# Reading a nanobody interface with flavin reductase

The target is flavin reductase from Eubacteriales: MNRFSPLPATAWNPVFDRIGKDWMLISASDGARENVMTASWGGIGVVWNRPVAVCLIRPERFTFPLAEAASRLALSFLPSSRRDALTFCGRESGRDHPDKFAAAGLTVLHDGGVPYPAEAETVLLCRKLYASDLCAERFLDPEIPRTCYRTGGLHRVYVCEIEKVLKKG

The starting binder is a nanobody, numbered sequentially along its chain: QVQLVETGGGLVQPGGSLKLSCAASGSISSFDVVGWYRQAPGKQRELVATMNGDGSTYSEDSVKGRFTISRDNAKNTVYLQMNSLKPEDTAVYYCNAFRFDVPDDNYWGQGTQVTVSS

Folding the sequences together gives this model.
């Protein structure tokens, strides 16, 4: 006799709400410039026996060339009181804001050259392991490219090892 | 180019209610975030409430429990239900919609005035 009860997918682990509802900041530096952007898509898990974060960055984002040049990047989770910074960093481009951390009201800190906001509750300091582009012909669910990629902008997917977690006490 | 038009503002006594509407000229279901901002005279524009593409919502602490964002995709309209209004809620309220991927996909309405006075 089957004793299983259904559970909504997003209810069994807080990571779904943390990324998809609370959002995160992705920040990177190429050594000359640094920038920060908001992401509501991504993942965390275990691949190649390492704790990993999966980061998706569209090529048209100002952060994209910085993330490409960098070997490391940071994922930061802010308190709910700083939702204003998350919406700003998702709405505004670093093209228009040379110091986007400051424009968002964030204080930039660095760990080995990787920028991250001091206001974060948690920071995942990551090193890129693998990168691949989403390909239109590889979608098995045709609704995805039709609704999410109608005008292009297929994400580059980075699988990154989480090397250090900073947590505010 | 998408146009956003806010309506529903007005003069209301403290403790009263208003419902703001933001009508979009195109589909709002394609945006990553829709939301409401407000700007009081002499102050910076501040976030009030947002809704993600999946329907999840956020409200600032100062309005949490009093303001509720909602939407009707069939009518391409976003709403802000404002209850228990206070004089400090007096501001021009702006509707915003954007996608994270490109800055040019960031649209603002022209605003609607809400005045709460005793």
């Amino acid at each position: 006799m089957n004793r299983f009860s259904p559970l909504p997918a997003t209810a069994w682990n807080p990571v779904f709400d943390r990324i998809g509802k609370d959002w995160m900041l992705i920040s990177a530096s190429d050594g000359a410039r640094e920038n920060v952007m908001t992401a509501s898509w991504g993942g965390i898990g275990v691949v190649w026996n390492r704790p990993v974060a999966v980061c998706l960055i569209r090529p048209e984002r100002f952060t994209f060339p910085l993330a490409e040049a960098a070997s490391r990047l940071a994922l930061s989770f802010l308190p709910s009181s700083r939702r204003d910074a998350l919406t700003f960093c998702g709405r505004e481009s670093g093209r228009d804001h040379p110091d986007k951390f400051a424009a968002a009201g964030l204080t930039v800190l660095h760990d080995g050259g990787v920028p991250y906001p001091a206001e974060a509750e948690t920071v995942l300091l990551c090193r890129k392991l693998y990168a691949s582009d989403l390909c239109a012909e590889r979608f098995l669910d045709p609704e995805i490219p039709r609704t999410c990629y109608r005008t292009g902008g297929l994400h580059r997917v980075y699988v990154c090892e989480i090397e250090k977690v900073l947590k505010k006490g | 180019q998408v146009q956003l038009v806010e309506t529903g503002g007005g003069l209301v006594q403290p403790g009263g209610s208003l419902k703001l509407s933001c009508a979009a000229s195109g589909s709002i279901s394609s945006f990553d975030v829709v939301g409401w901002y407000r700007q009081a005279p002499g102050k910076q524009r501040e976030l009030v409430a947002t809704m993600n593409g999946d329907g999840s919502t956020y409200s600032e602490d100062s309005v949490k429990g009093r303001f509720t964002i909602s939407r009707d995709n069939a009518k391409n309209t976003v709403y802000l239900q404002m209850n228990s209004l206070k004089p400090e809620d007096t501001a021009v309220y702006y509707c915003n919609a954007f996608r994270f991927d490109v800055p040019d996909d960031n649209y603002w309405g022209q605003g609607t005035q809400v005045t709460v006075s005793s």

All structures and outcomes here are computed predictions, and none has been confirmed by experiment.

## The CDR2 and CDR3 contacts

How would N52T+N106F change the interaction with the target? It is predicted to weaken it greatly. In the starting design, CDR2's Asn52 rests against target Trp23, and CDR3's Asn106 against target Arg91. The variant has no reliable pose, so neither swap can be singled out.

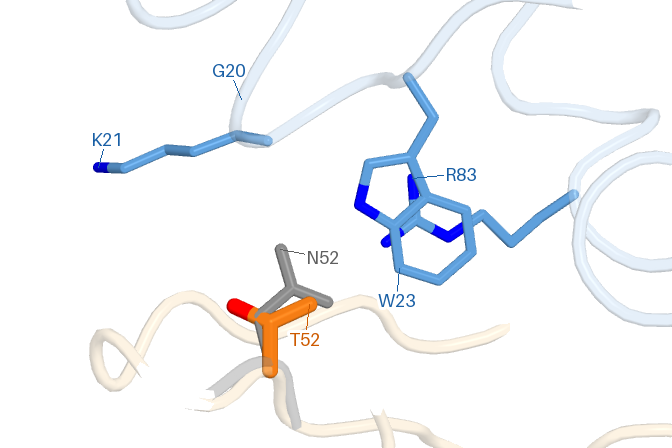
N52T is overlaid on the earlier pose near target Lys21, Trp23 and Arg83, with the old side chain gray, the new one orange and target residues blue. Dashes in these pictures mark polar contacts in a single prediction; the text counts only contacts that most of the models share.

Is T57I+F100E an improvement or a regression in predicted binding? A large regression, with no dependable pose. Thr57 in CDR2 has no lasting target contact, whereas Phe100 in CDR3 nestles against target Trp23, Thr38, Ser40 and Gly90. A charged glutamate probably suits that ring's site poorly.

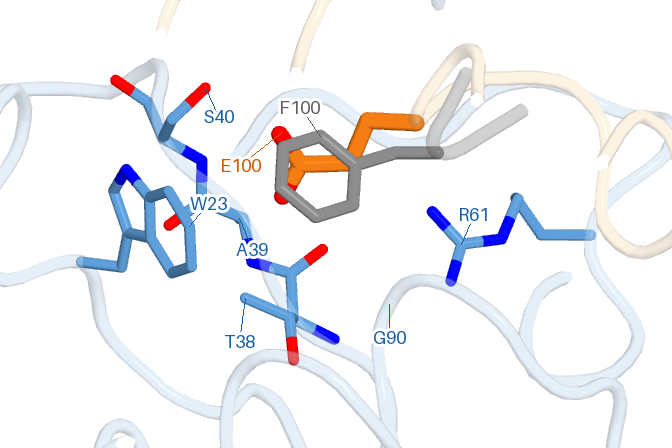
F100E is overlaid on the earlier pose among target Trp23, Thr38, Ser40 and Gly90.

What is the verdict on F98I+N106V? Strongly detrimental in the prediction, which cannot place the binder with confidence. CDR3's Phe98 lies against target Gly90 and Arg91, with Asn106 also on Arg91. Branched aliphatic side chains may cover that arginine less well than a flat ring and an amide.

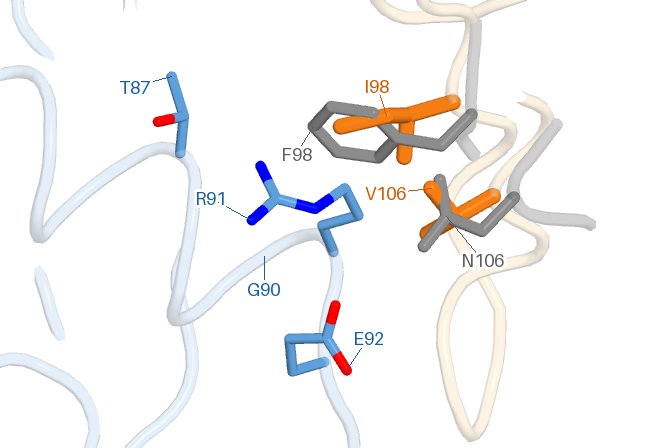
F98I+N106V is overlaid on the earlier pose beside target Thr87, Gly90 and Arg91.

Does N52K+Y58Q bring a gain, a loss or no change? A large predicted loss, again without a trustworthy pose. CDR2's Tyr58 leans on target Ser80 and Arg83 and hydrogen-bonds to the Ser80 backbone. Glutamine gives up the ring, while Lys52 may bring unwelcome positive charge near target Lys21 and Arg83.

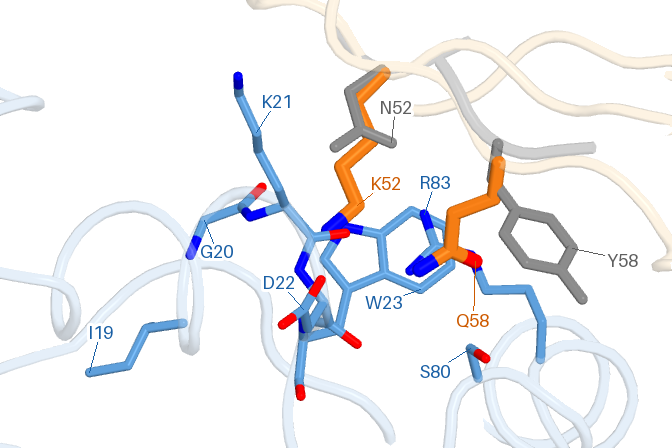
N52K+Y58Q is overlaid on the earlier pose near target Lys21, Trp23, Ser80 and Arg83.

What is the predicted binding consequence of N52S+P103E? Improvement. CDR3's Pro103 only rests on target Ser93, but Glu103 forms salt bridges with target Arg61 and Arg95 and hydrogen-bonds to Ser93 and the Phe62 backbone. Ser52 merely grazes target Trp23 and Arg83. An acid between two arginines is a plausible explanation, though it is not tested alone. This variant becomes the current lead.

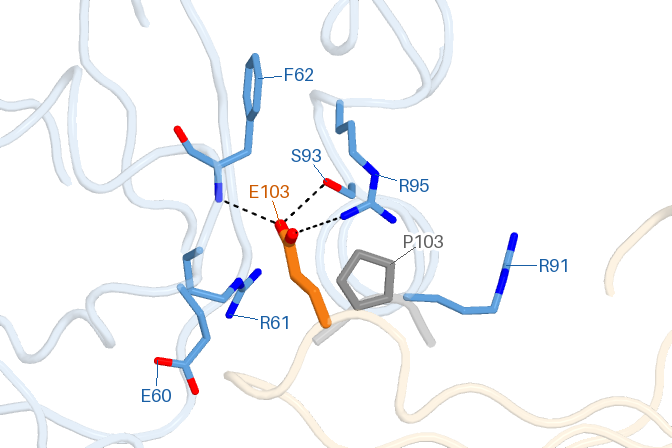
P103E is shown with target Arg61, Phe62, Ser93 and Arg95.

Does Y58K+D101S gain or lose affinity for the target? It loses a great deal of predicted affinity. Lys58 still touches target Arg83, but now sets like charges together. In CDR3, Ser101 hydrogen-bonds to target Arg58 but lacks the salt bridge that Asp101 makes with target Arg61. Either change could be costly.

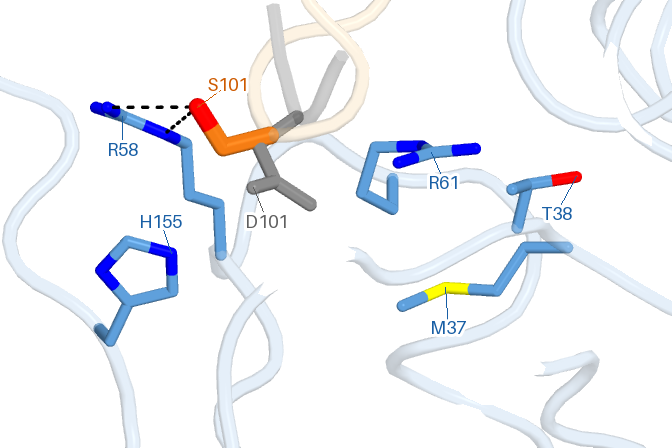
D101S is shown near target Arg58, Arg61 and His155.

## The surface around target Trp23 and Thr87

How would V33L+F100L alter the interaction? It would be expected to weaken it. In CDR1, Leu33 keeps valine's contact with target Trp23 and adds Thr87, but Leu100 no longer reaches target Ser40. Elsewhere, binder Asp54 gains a salt bridge with target Lys21, while Asp101 loses its bridge to target Arg61. Leucine may underfill the ring's site.

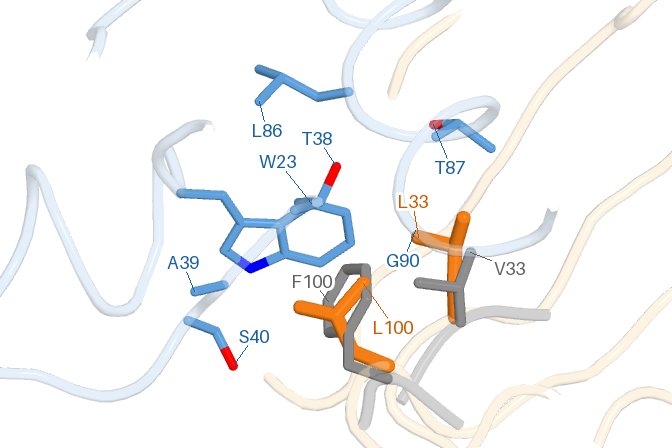
V33L+F100L is shown with target Trp23, Thr38, Ser40, Thr87 and Gly90.

Is S30R+T50V an improvement or a regression over the current lead? A predicted improvement, and both swaps carry forward. CDR1 position 30 has no persistent target contact before or after, and CDR2 position 50 only brushes target Thr87 either way. Framework Leu47 newly settles against Thr87, but the swapped residues' own contacts do not explain the gain.

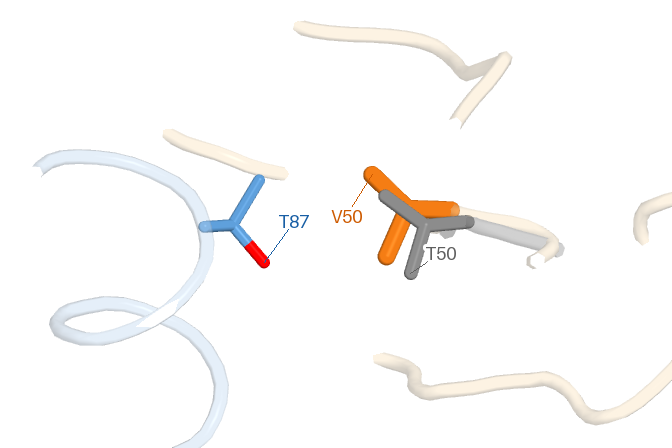
T50V is shown beside target Thr87.

What is the verdict on N96A+F100L? Detrimental to predicted binding. In CDR3, Ala96 gives up asparagine's faint contact with target Arg91. Leu100 keeps the backbone hydrogen bond to target Arg61 but again misses Ser40, and binder Phe98 loses contact with target Gly90. Two setbacks sharing F100L suggest that a merely hydrophobic side chain cannot replace the ring.

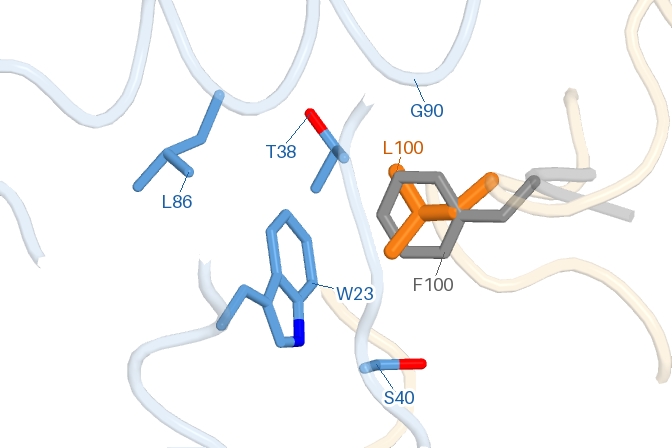
F100L is shown among target Trp23, Thr38, Ser40 and Gly90.

## The patches around target Arg83 and Arg58

Is there a gain, a loss or no change from Y58L+N96Q? A large predicted loss. Leu58 touches target Asp84 instead of Arg83, while Gln96, like asparagine, only skims target Arg91. The pose shifts: binder Leu47 and Phe98 leave target Thr87, Phe98 also leaves Gly90, and binder Glu103 approaches the like-charged target Glu60. A new salt bridge from binder Asp104 to target Arg150 apparently cannot compensate.

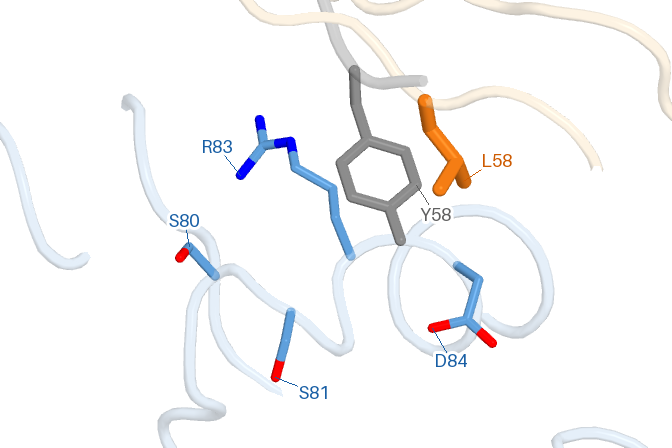
Y58L is shown near target Ser80, Ser81, Arg83 and Asp84.

Which word describes the predicted binding consequence of Y58L+D101G? Decline, and a steep one. Leu58 stays on target Arg83 here, but Gly101 hardly meets target Arg58 or Arg61, losing the packing and salt bridge that Asp101 has with Arg58 in the current lead. Glycine may also loosen the loop.

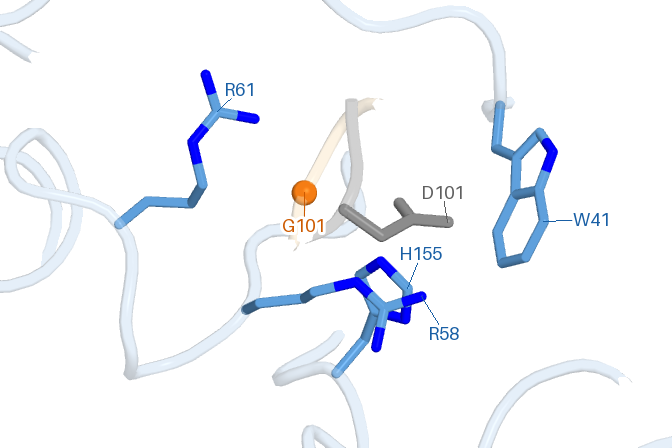
D101G is shown with target Trp41, Arg58, Arg61 and His155.

Does S52L+D104E gain or lose affinity? Its predicted affinity falls sharply. In the current lead, Ser52 hydrogen-bonds to target Arg83, and CDR3's Asp104 forms a salt bridge with target Arg95. Leu52 trades its hydrogen bond for contact with target Trp23, and Glu104 finds no stable partner. Keeping the charge does not preserve the bridge, perhaps because the longer side chain misplaces it.

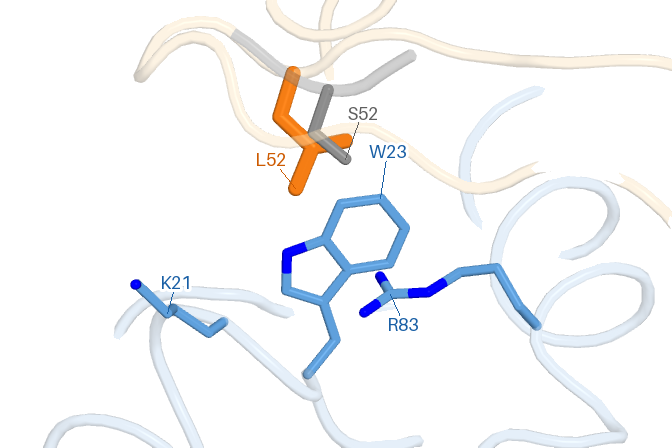
S52L is shown beside target Lys21, Trp23 and Arg83.

## The tip of CDR3

How would D101N+D104Q change the interaction? It is predicted to strengthen it, and this variant becomes the current lead. The salt bridges to target Arg58 and Arg95 disappear. Instead, Asn101 hydrogen-bonds to target Ser40, rests on Trp41 and makes a backbone hydrogen bond with His155. Gln104 lies against target Arg61 and hydrogen-bonds to it and to the Gly90 backbone.

Their neighbors adjust too. Binder Phe100 reaches target Ala39, Val102 touches target Cys148 and makes a backbone hydrogen bond to Arg58, and Glu103 exchanges target Arg61 and Phe62 for Thr151. Amides can both donate and accept hydrogen bonds, which may let the loop fit more closely than the acids allow.

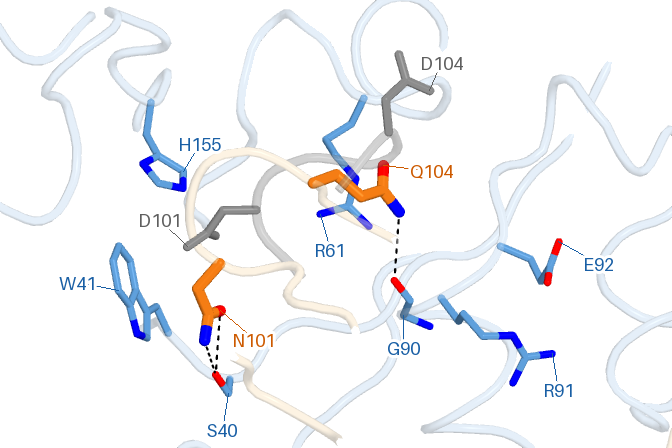
D101N+D104Q is shown with target Ser40, Trp41, Arg61, Gly90 and His155.

In predicted binding, is N101S+V102W an improvement or a regression? A large regression, with no reliable pose. Serine may be too short to reproduce Asn101's contacts with target Ser40 and Trp41, and tryptophan may crowd Val102's spot by target Cys148.

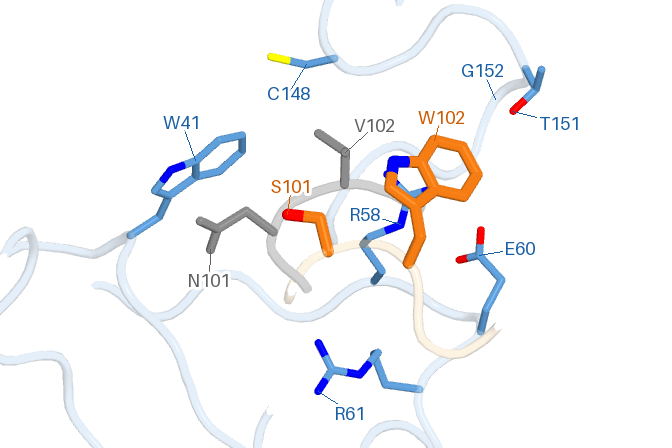
N101S+V102W is overlaid on the earlier pose near target Trp41, Arg58 and Cys148.

What is the verdict on N101Y+E103Q? Strongly detrimental in the model, which leaves the pose uncertain. Tyrosine may not fit where Asn101 meets target Ser40 and Trp41. Glutamine could in principle keep Glu103's hydrogen bond to target Thr151, but it removes a negative charge near several target arginines.

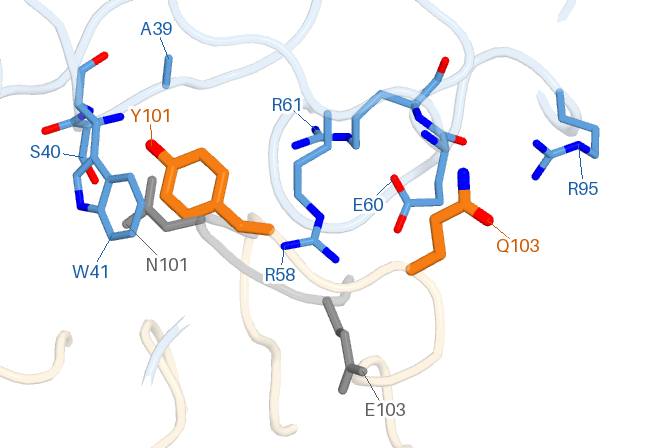
N101Y+E103Q is overlaid on the earlier pose near target Ser40, Trp41, Arg58 and Arg61.

Does V102P+N106S give a gain, a loss or no change? A large predicted loss, with no convincing placement. Proline constrains the loop and lacks a backbone NH, which could disrupt Val102's hydrogen bond with target Arg58. Serine offers target Arg91 less surface than Asn106 does.

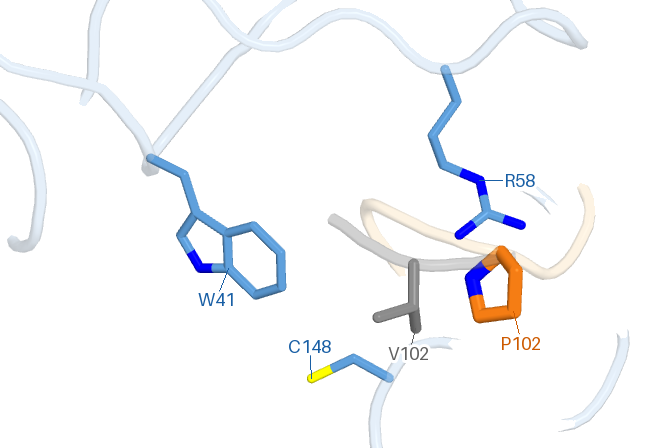
V102P is overlaid on the earlier pose beside target Trp41, Arg58 and Cys148.

## What this target wants from a binder

The best design carries S30R+T50V+N52S+D101N+P103E+D104Q, and it has a confidently modelled interface and far better predicted binding than the start: QVQLVETGGGLVQPGGSLKLSCAASGSISRFDVVGWYRQAPGKQRELVAVMSGDGSTYSEDSVKGRFTISRDNAKNTVYLQMNSLKPEDTAVYYCNAFRFNVEQDNYWGQGTQVTVSS

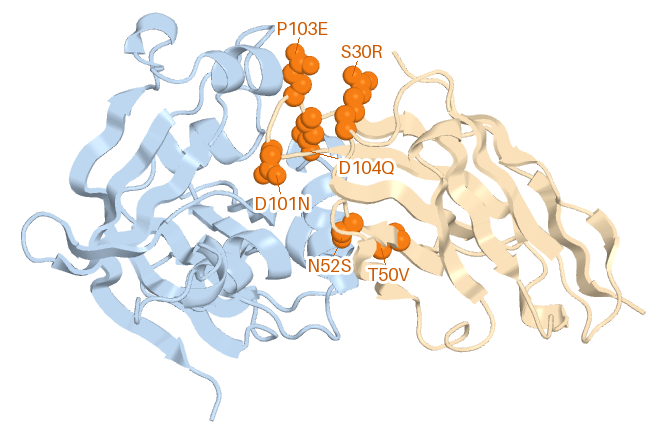
The final complex shows the target in pale blue, the binder in pale orange and the side chains that differ from the start as orange spheres.

Because the swaps come in pairs, preferences at single positions are inferences. The predictions favor aromatic rings at three binder positions: Phe100 against target Trp23, Thr38 through Ser40, and Gly90; Phe98 over target Thr87, Gly90 and Arg91; and Tyr58 on target Arg83 and Asp84, with a hydrogen bond to the Ser81 backbone.

They also favor well-fitted polar side chains: a small Ser52 for target Arg83, Asn101 for target Ser40 and Trp41, Glu103 for target Thr151, and Gln104 for target Arg61 and Gly90. A compact Val102 sits by target Cys148. Binder Tyr37, Asn106 and Trp108 surround target Arg91, while Val33 meets target Trp23 and Leu47 meets target Asp84 and Thr87.

The predictions argue against removing those rings, enlarging position 52, replacing Asn101 or Asn106, and putting tryptophan or proline at 102. Although this surface is rich in arginine, they do not favor acids everywhere: at 101 and 104, a pair of neutral amides outperforms the aspartates and their salt bridges.